The target is a bacterial tetratricopeptide repeat protein: MAGTNIEELVARGIRAANSGKTSLALECFEEAVERRNTPANWSYLAFCLAKERRQFDRAIQLCQEAIRKDPQNAVHYLNLGRVHLLAGRTKDAIHVFRQGLLYEANAHIEAELRKIGLRKPPVVGFLRRDHPINKYLGIFMKKLRLR

The starting design is a 65-residue minibinder: FENREHYTARDKEFARWLIDVLEFLHDEFTEEYNNSSSPAERRRLRRDLLQIEKDIRGLRKIVAQ

In silico complex, binder last:
Amino acid sequence: MAGTNIEELVARGIRAANSGKTSLALECFEEAVERRNTPANWSYLAFCLAKERRQFDRAIQLCQEAIRKDPQNAVHYLNLGRVHLLAGRTKDAIHVFRQGLLYEANAHIEAELRKIGLRKPPVVGFLRRDHPINKYLGIFMKKLRLR
Amino acid sequence: FENREHYTARDKEFARWLIDVLEFLHDEFTEEYNNSSSPAERRRLRRDLLQIEKDIRGLRKIVAQ
């Protein structure tokens, strides 16, 4: 706390969260919520708790509370979607990411959706190239606005 | 899907991802079906929903091995 203003602390936390340094981000947001309790600080803390402590149910609850208090801020949907991805709930993550983009553009949400939709399929023996599922993969990419 | 005696961890991981994609599409097509009044559109959506359900069942067998 001494020597670091709250805005710098939050900015450092956000950069760390978005660059995969979630242990550092967790430290930042644990301090940030004690000093200034905002919905954004709570939703970032929730993502960090899910990633570092595997507290998925708590993280989902915190993100949903942030959304209730601040429903038009895409950051909460970014963080909730990331929590869903960590929990292995990709369908829920896609729905939440798309919901966030209805309110405002967010480059990080778009990057997350791109990673999901442009996942390079491995060479697998159970799937032929002409399988009907390939039609549905094309439709999926369109719905994520990747094509 | 090709029936195989053994499925690798990579096979199962990709199959799980495909299930997630198809479940998302199932939700989307169900919503479109419920909101549509076009008989032709509803028939097309029903065919897609049935195919998606079949594909999900096949993928779940791969995951379960």
């Amino acid at each position: 706390m001494a020597g670091t203003n709250i805005e710098e602390l939050v900015a450092r936390g956000i950069r760390a969260a978005n660059s995969g340094k979630t242990s550092l981000a967790l430290e930042c947001f644990e301090e940030a919520v004690e000093r200034r309790n905002t919905p954004a600080n709570w939703s970032y803390l929730a993502f960090c708790l899910a990633k570092e402590r595997r507290q998925f149910d708590r993280a989902i609850q915190l993100c949903q509370e942030a959304i209730r208090k601040d429903p038009q801020n895409a950051v909460h949907y970014l963080n909730l979607g990331r929590v869903h991805l960590l929990a292995g709930r990709t369908k829920d993550a896609i729905h939440v990411f798309r919901q966030g983009l209805l309110y405002e553009a967010n480059a990080h949400i778009e990057a997350e959706l791109r990673k999901i939709g442009l996942r390079k399929p491995p060479v697998v023996g159970f799937l032929r190239r002409d399988h009907p599922i390939n039609k549905y993969l094309g439709i999926f990419m369109k719905k994520l606005r990747l094509r | 899907f090709e029936n195989r005696e053994h499925y690798t961890a990579r096979d199962k991981e990709f199959a799980r991802w495909l299930i997630d994609v198809l479940e998302f599409l199932h939700d989307e097509f169900t919503e479109e079906y419920n909101n549509s009044s076009s008989p032709a559109e509803r028939r097309r959506l029903r065919r897609d929903l049935l195919q998606i359900e079949k594909d999900i069942r096949g993928l779940r067998k791969i995951v379960a091995q």

The site combines target helices with a loop running from Arg119 to His131. It offers nonpolar surface at Pro121, Pro122, Phe126, Ile133, Tyr136, Leu137 and Phe140, along with positive charges at Lys91, Arg98, Arg119, Lys135 and Lys143. The binder meets it with an N-terminal loop and two helices, the first making most of the contacts. Below, residues numbered 90 or higher are the target's, and all others are the binder's. Every structure and effect reported here comes from computational prediction, with nothing measured.

## Candidate 1: L18F and I52F

Leu18 in the binder's first helix rests against target Phe126, Ile133 and Leu137, while Ile52 in the second touches Tyr136. What happens when both become phenylalanine?

Result: The candidate is a poorer predicted binder, so the starting design stays. Phe52 still meets Tyr136, but Phe18 touches His131 and Ile133 and loses Phe126 and Leu137. The ring may fit leucine's space badly, though the two replacements are not tested apart.

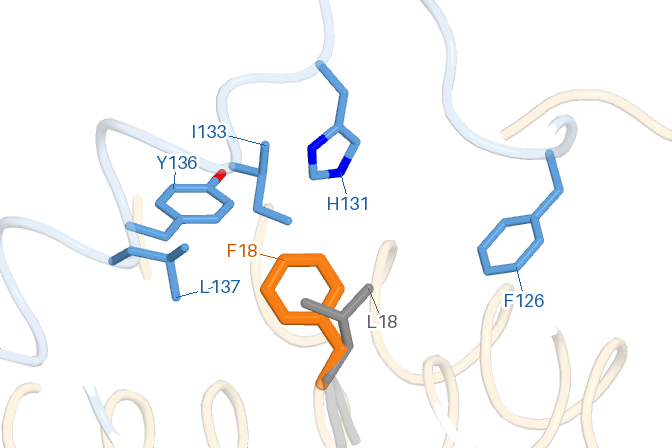
L18F, with the old side chain in gray, the new one in orange and target residues, including Phe126, Ile133 and Leu137, in blue. Here and below, any dashes link polar atoms that lie close in one sampled model; the text counts only contacts that most of the models share.

## Candidate 2: W17Y and F24Y

In the first helix, Trp17 lies against target Arg119 and Leu137, and Phe24 sits among Ile94, His95, Arg98, Phe140 and Lys143. How does tyrosine fare at both positions?

Result: The modelled interface improves, and both replacements are carried forward. Tyr17 touches Ile116 and Arg119 and hydrogen-bonds to the Ile116 backbone. Tyr24 keeps most of the old packing and adds a hydrogen bond to Arg98. Both sites plausibly suit a ring with a polar tip.

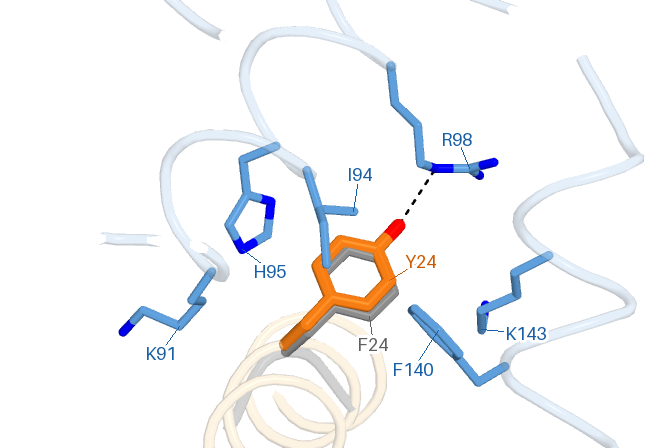
F24Y among target Ile94, His95, Arg98 and Phe140.

## Candidate 3: Q51E

Gln51 in the second helix now touches target Pro132 and Tyr136. What does a negative charge do on a side chain of nearly the same shape?

Result: The replacement is predicted to diminish binding and is dropped. Glu51 keeps Tyr136 but loses Pro132, and contacts shift in the binder's N-terminal loop. The carboxylate forms no salt bridge, so it may give up water without compensation.

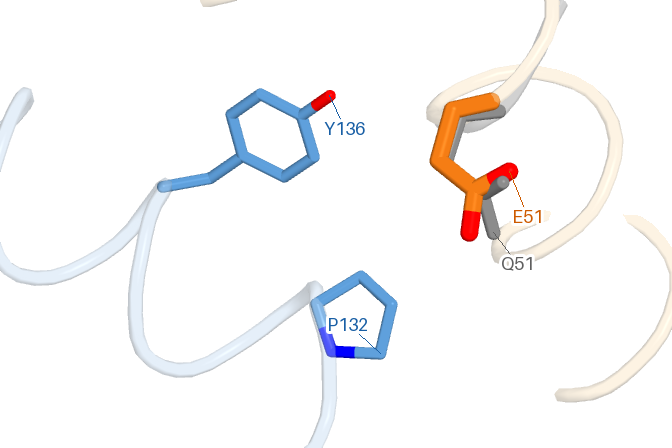
Q51E beside target Pro132 and Tyr136.

## Candidate 4: E13D

Glu13 in the first helix pairs with target Arg119 in the starting design, but has no consistent contact in the best design so far. Does shortening it by one carbon matter?

Result: This is a better predicted binder, and Asp13 is kept. It only grazes Arg119, while neighbouring Phe14 gains contact with Lys120 and Arg10 loses its packing on Pro122. These small shifts do not clearly explain the gain.

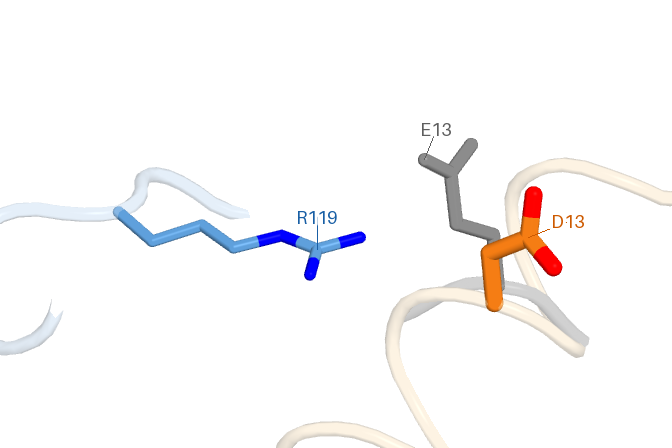
E13D near target Arg119.

## Candidate 5: E28H

Glu28 in the first helix lies against target Lys143 and forms a salt bridge with it. What follows when histidine takes its place?

Result: The modelled interface deteriorates sharply, and Glu28 stays. The binder cannot be placed reliably, so there are no new contacts to read. Histidine is mostly uncharged, and probably cannot stand in for an acid in this positive patch.

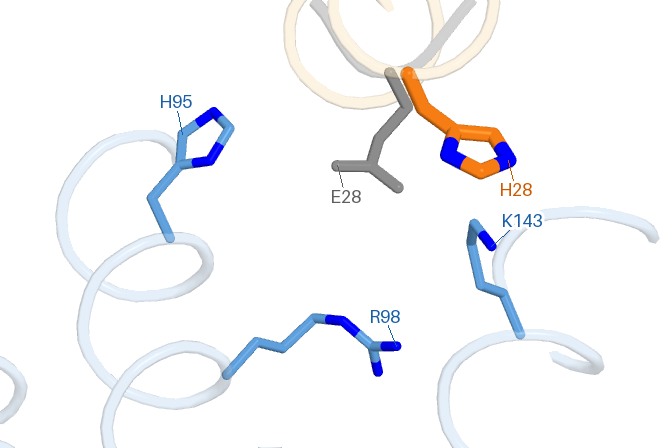
E28H with target His95, Arg98 and Lys143.

## Candidate 6: F14V and F29V

Binder Phe14 contacts Lys120, Pro121, Pro122 and Phe126 in the target loop. Farther along the first helix, Phe29 meets Tyr136 and Ile139. How does the smaller, still nonpolar valine serve at both?

Result: The pair is predicted to diminish binding greatly and is discarded. No dependable bound arrangement emerges. Valine has less reach and favors helices less, either of which could matter, but the loss cannot be assigned to one position.

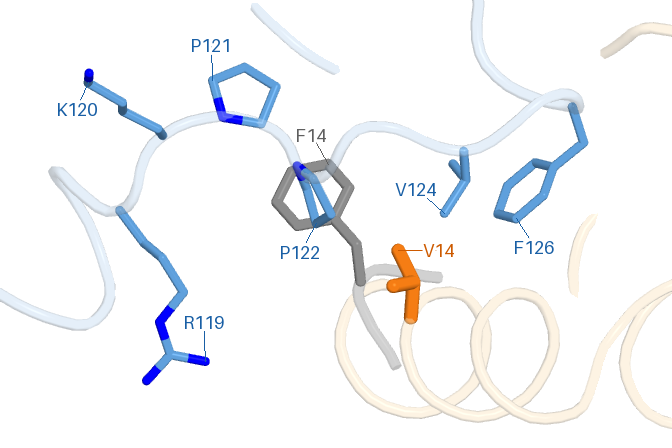
F14V by target Lys120, Pro121, Pro122 and Phe126.

## Candidate 7: R10Y and D27N

Arg10, early in the first helix, only brushes target Pro122. Asp27 forms a salt bridge with Lys91 and both touches and hydrogen-bonds to His95. What comes of tyrosine at 10 together with asparagine at 27?

Result: This is a far poorer predicted binder, with no trustworthy placement on the target, and neither replacement is kept. Removing the charge that pairs with Lys91 is a plausible cause, although Tyr10 could also contribute.

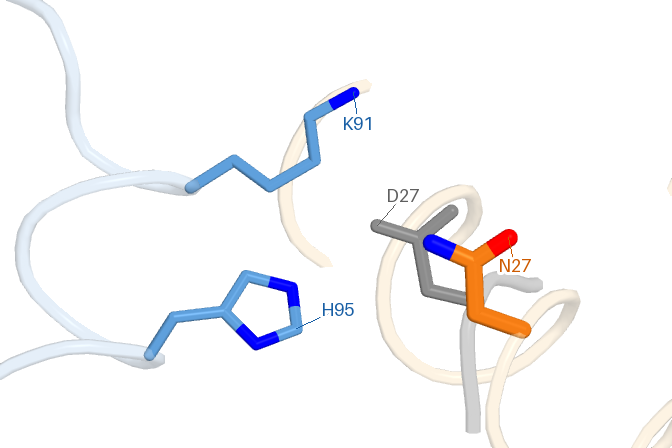
D27N next to target Lys91 and His95.

## Candidate 8: L25W

Leu25 in the first helix sits among target Tyr136, Phe140 and Lys143. How does this partly aromatic spot respond to tryptophan?

Result: The modelled interface deteriorates severely, so Leu25 remains. The binder's position becomes too uncertain to give contacts. The much larger indole probably lacks room between the helices of binder and target.

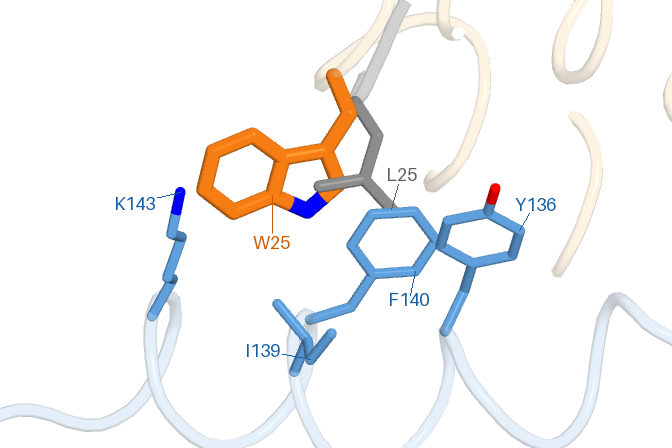
L25W among target Tyr136, Ile139, Phe140 and Lys143.

## Candidate 9: Y24F

Binder Tyr24 rests on target Ile94, His95 and Phe140 and hydrogen-bonds to Arg98. What happens if only its hydroxyl is removed?

Result: The return to phenylalanine is predicted to diminish binding, and tyrosine stays. Phe24 keeps those packing partners and also lies against Arg98 and Lys143, but cannot make the hydrogen bond. This isolates one half of candidate 2 and suggests that the bond is worth more than the extra packing.

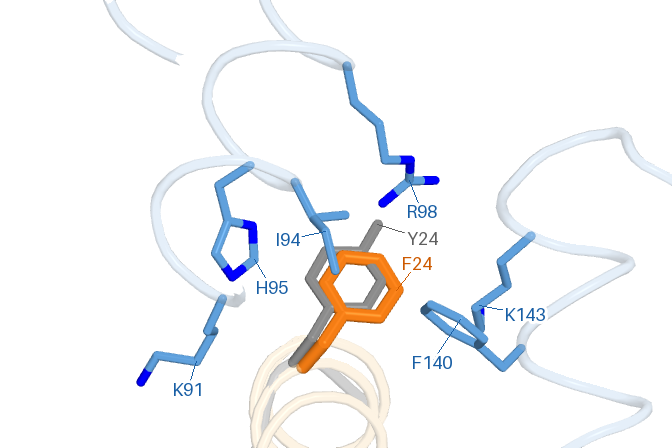
Y24F with target Ile94, His95, Arg98, Phe140 and Lys143.

## Candidate 10: D48R

From the second helix, Asp48 forms a salt bridge with target Lys135 and a hydrogen bond with Tyr136, which it also lies against. What is the effect of a long, positive side chain here?

Result: The candidate is a much poorer predicted binder and is set aside. Arg48 makes only glancing contact with Tyr136 and Ile139, and the salt bridge and hydrogen bond are gone. Repulsion from Lys135 likely adds to the cost.

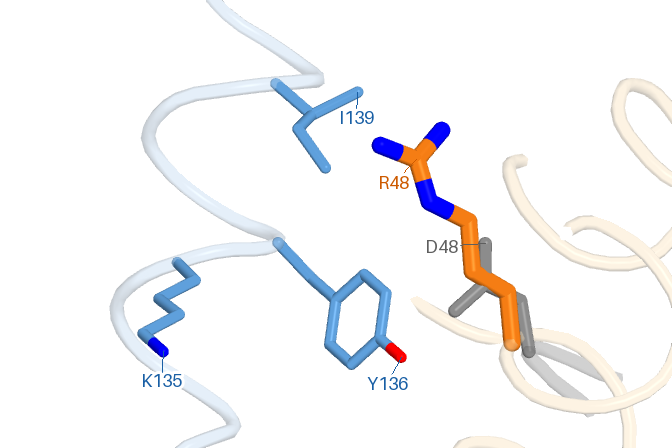
D48R near target Lys135, Tyr136 and Ile139.

## Candidate 11: Y17W

Binder Tyr17 touches target Ile116 and Arg119 and hydrogen-bonds to the Ile116 backbone. How does the original tryptophan compare, with Tyr24 left in place?

Result: The modelled interface deteriorates, and Tyr17 is retained. Trp17 also bonds to the Ile116 backbone here, so the mere presence of that bond cannot explain the preference. Its packing moves from Ile116 to Leu137, suggesting that tyrosine's smaller ring sits more comfortably.

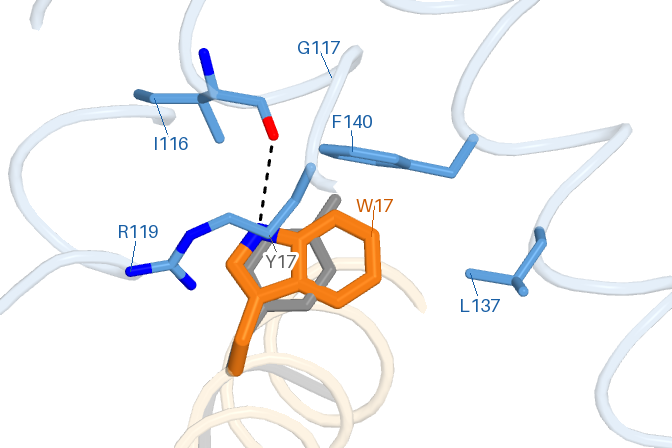
Y17W beside target Ile116, Arg119 and Leu137.

## Candidate 12: L22F

Leu22 in the first helix contacts target Ile133 and Tyr136. What does an aromatic ring do on this nonpolar patch?

Result: Phenylalanine gives a poorer predicted binder and is not kept. It touches the same target residues, while binder Gln51 loses Pro132. The extra bulk may nudge the second helix without reaching any new partner.

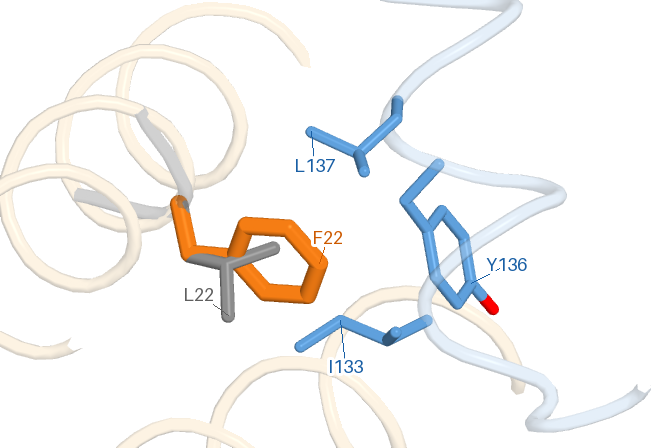
L22F with target Ile133, Tyr136 and Leu137.

## Candidate 13: F14Y

Binder Phe14 lies along Lys120, Pro121, Pro122 and Phe126 of the target loop. What changes when its ring gains a hydroxyl?

Result: The replacement is predicted to boost binding and joins the best design so far. Tyr14 keeps those contacts and also reaches Arg119, and elsewhere Glu28 regains a salt bridge with Arg98. No hydrogen bond from the hydroxyl to the target appears, so fuller packing against the loop may be the reason.

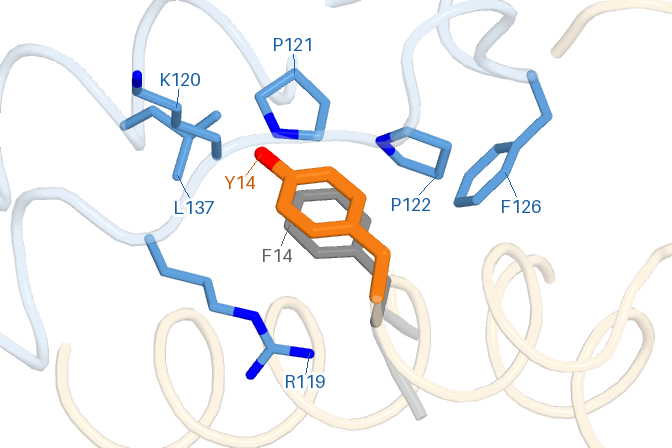
F14Y along target Arg119, Lys120, Pro121, Pro122 and Phe126.

## Candidate 14: D13E and Y17W

Binder Asp13 now forms a salt bridge with target Arg119, while Tyr17 still engages Ile116 and Arg119. With Tyr14 present, what happens when both revert to their starting residues?

Result: The modelled interface deteriorates, so Asp13 and Tyr17 stay. Glu13 keeps the salt bridge, Trp17 again trades packing on Ile116 for Leu137, and binder Arg4 loses a hydrogen bond to the Gly125 backbone. The outcome agrees with candidates 4 and 11, though each replacement's share is unknown.

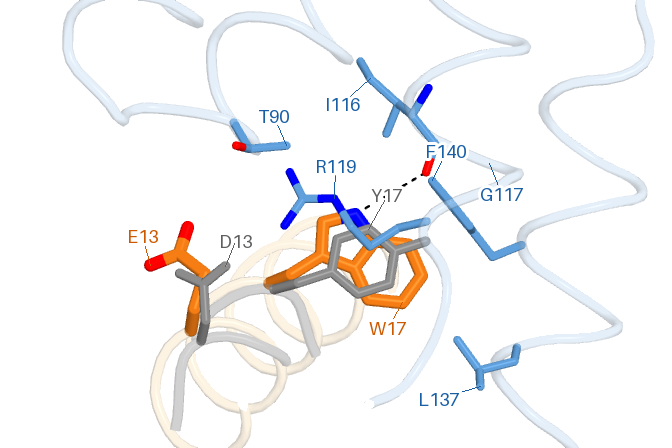
Y17W and D13E near target Ile116, Arg119 and Leu137.

## Candidate 15: D27S and I62F

Binder Asp27 engages target Lys91 and His95, and Ile62, late in the second helix, touches Phe126. How does the design respond to serine at 27 and phenylalanine at 62?

Result: Together they are predicted to diminish binding substantially, and both are dropped. Phe62 still meets Phe126, but Ser27 hardly reaches His95 and loses the salt bridge and hydrogen bond. Some N-terminal loop contacts also disappear. As in candidate 7, suspicion falls on losing Asp27, but it is never replaced alone.

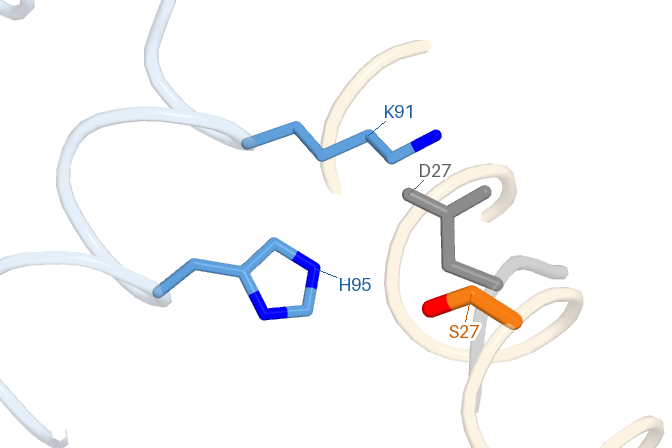
D27S beside target Lys91 and His95.

## Candidate 16: F1W

Phe1 in the binder's N-terminal loop touches target Phe126, Leu127, His131 and Ile133. Does a larger ring make a difference?

Result: Predicted binding is essentially unchanged, and Phe1 stays. Trp1 keeps these partners except Ile133, with which binder Asp55 and Leu59 also lose contact, while Tyr24 gains packing on Arg98. A chain end may have the freedom to accommodate either ring.

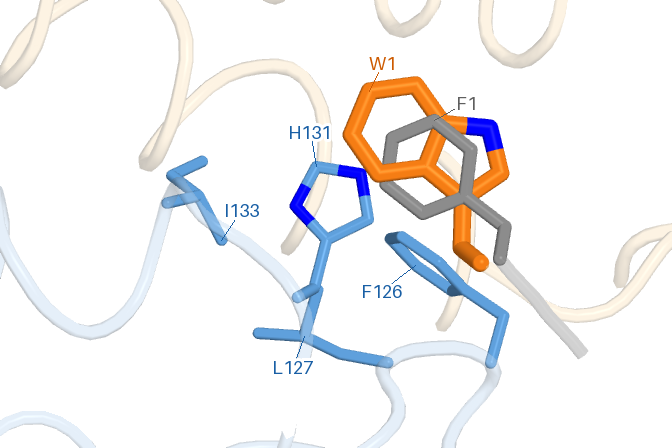
F1W with target Phe126, Leu127, His131 and Ile133.

## Candidate 17: Y24H

Binder Tyr24 combines packing against target Ile94, His95 and Phe140 with its hydrogen bond to Arg98. How does histidine, a smaller polar ring, perform here?

Result: It makes a far poorer predicted binder, and Tyr24 is kept. His24 touches only Ile94 and Phe140, and nearby Asp27 loses its hold on His95. Histidine seems to give up both the Arg98 bond and some packing, which would explain why it costs more than phenylalanine.

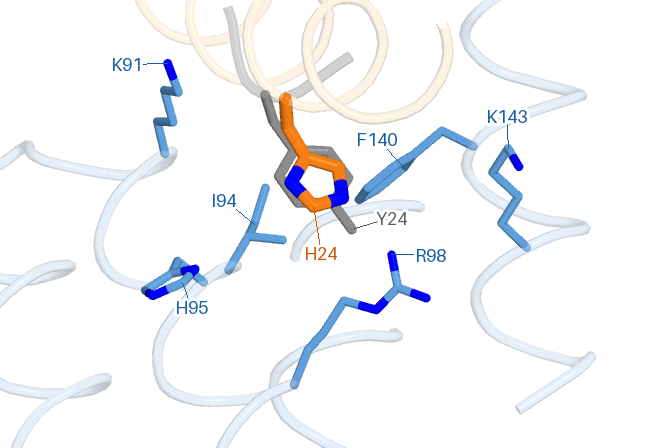
Y24H among target Ile94, His95, Arg98 and Phe140.

## Candidate 18: P39S

Pro39, near the start of the binder's second helix, has no lasting contact with the target. What does the more flexible serine do there?

Result: The modelled interface is about as good as before, and Pro39 remains. Ser39 likewise finds no steady partner, so the position probably lies too far from the site to matter much.

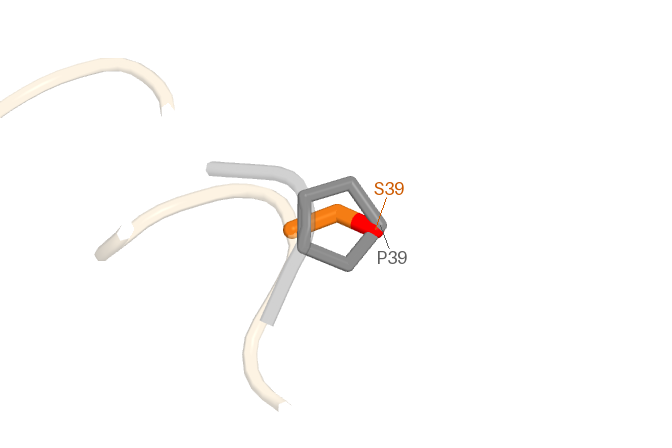
P39S, with no target residue close enough to be drawn.

## Candidate 19: R10E

Binder Arg10 makes only faint contact with target Pro122. What follows from reversing its charge?

Result: Predicted binding holds about level, and the replacement is not adopted. Glu10 settles against Pro122 but forms no salt bridge with the target, suggesting that charge matters little at this edge of the interface.

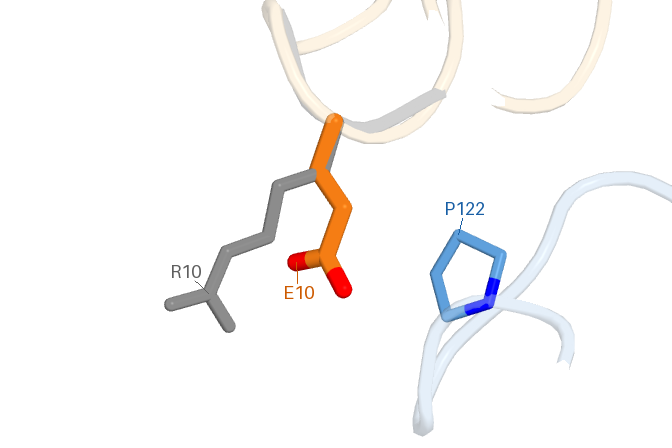
R10E next to target Pro122.

## The final design

The best design overall carries E13D, F14Y, W17Y and F24Y: FENREHYTARDKDYARYLIDVLEYLHDEFTEEYNNSSSPAERRRLRRDLLQIEKDIRGLRKIVAQ

It is a far better predicted binder than the starting design, and its interface is modelled with confidence.

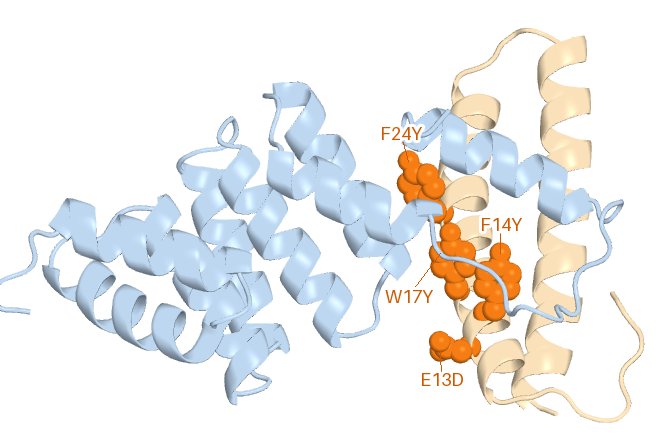
The whole final complex, with the target in pale blue, the binder in pale orange and the side chains that differ from the start as orange spheres.

## What this target wants

The predictions favor a first helix with tyrosines at 14, 17 and 24, each preferred in a single-residue comparison. Tyr14 covers the target loop around Pro121, Tyr17 fits against Ile116 and Arg119, and Tyr24 packs between Ile94, His95 and Phe140 while bonding to Arg98. On the nonpolar centre, they favor leucine at 22 and 25, and probably at 18.

Around that centre, the models favor acids facing the target's positive charges: Glu28 toward Arg98 and Lys143, Asp48 toward Lys135, the short Asp13 toward Arg119 and, on evidence from paired replacements only, Asp27 toward Lys91.

The predictions argue against neutralizing or reversing the acids at 27, 28 and 48, enlarging the central leucines, shrinking the rings at 14 and 29 together, or putting histidine at 24. Positions 1, 10 and 39 tolerate the single replacements tried, with no predicted gain.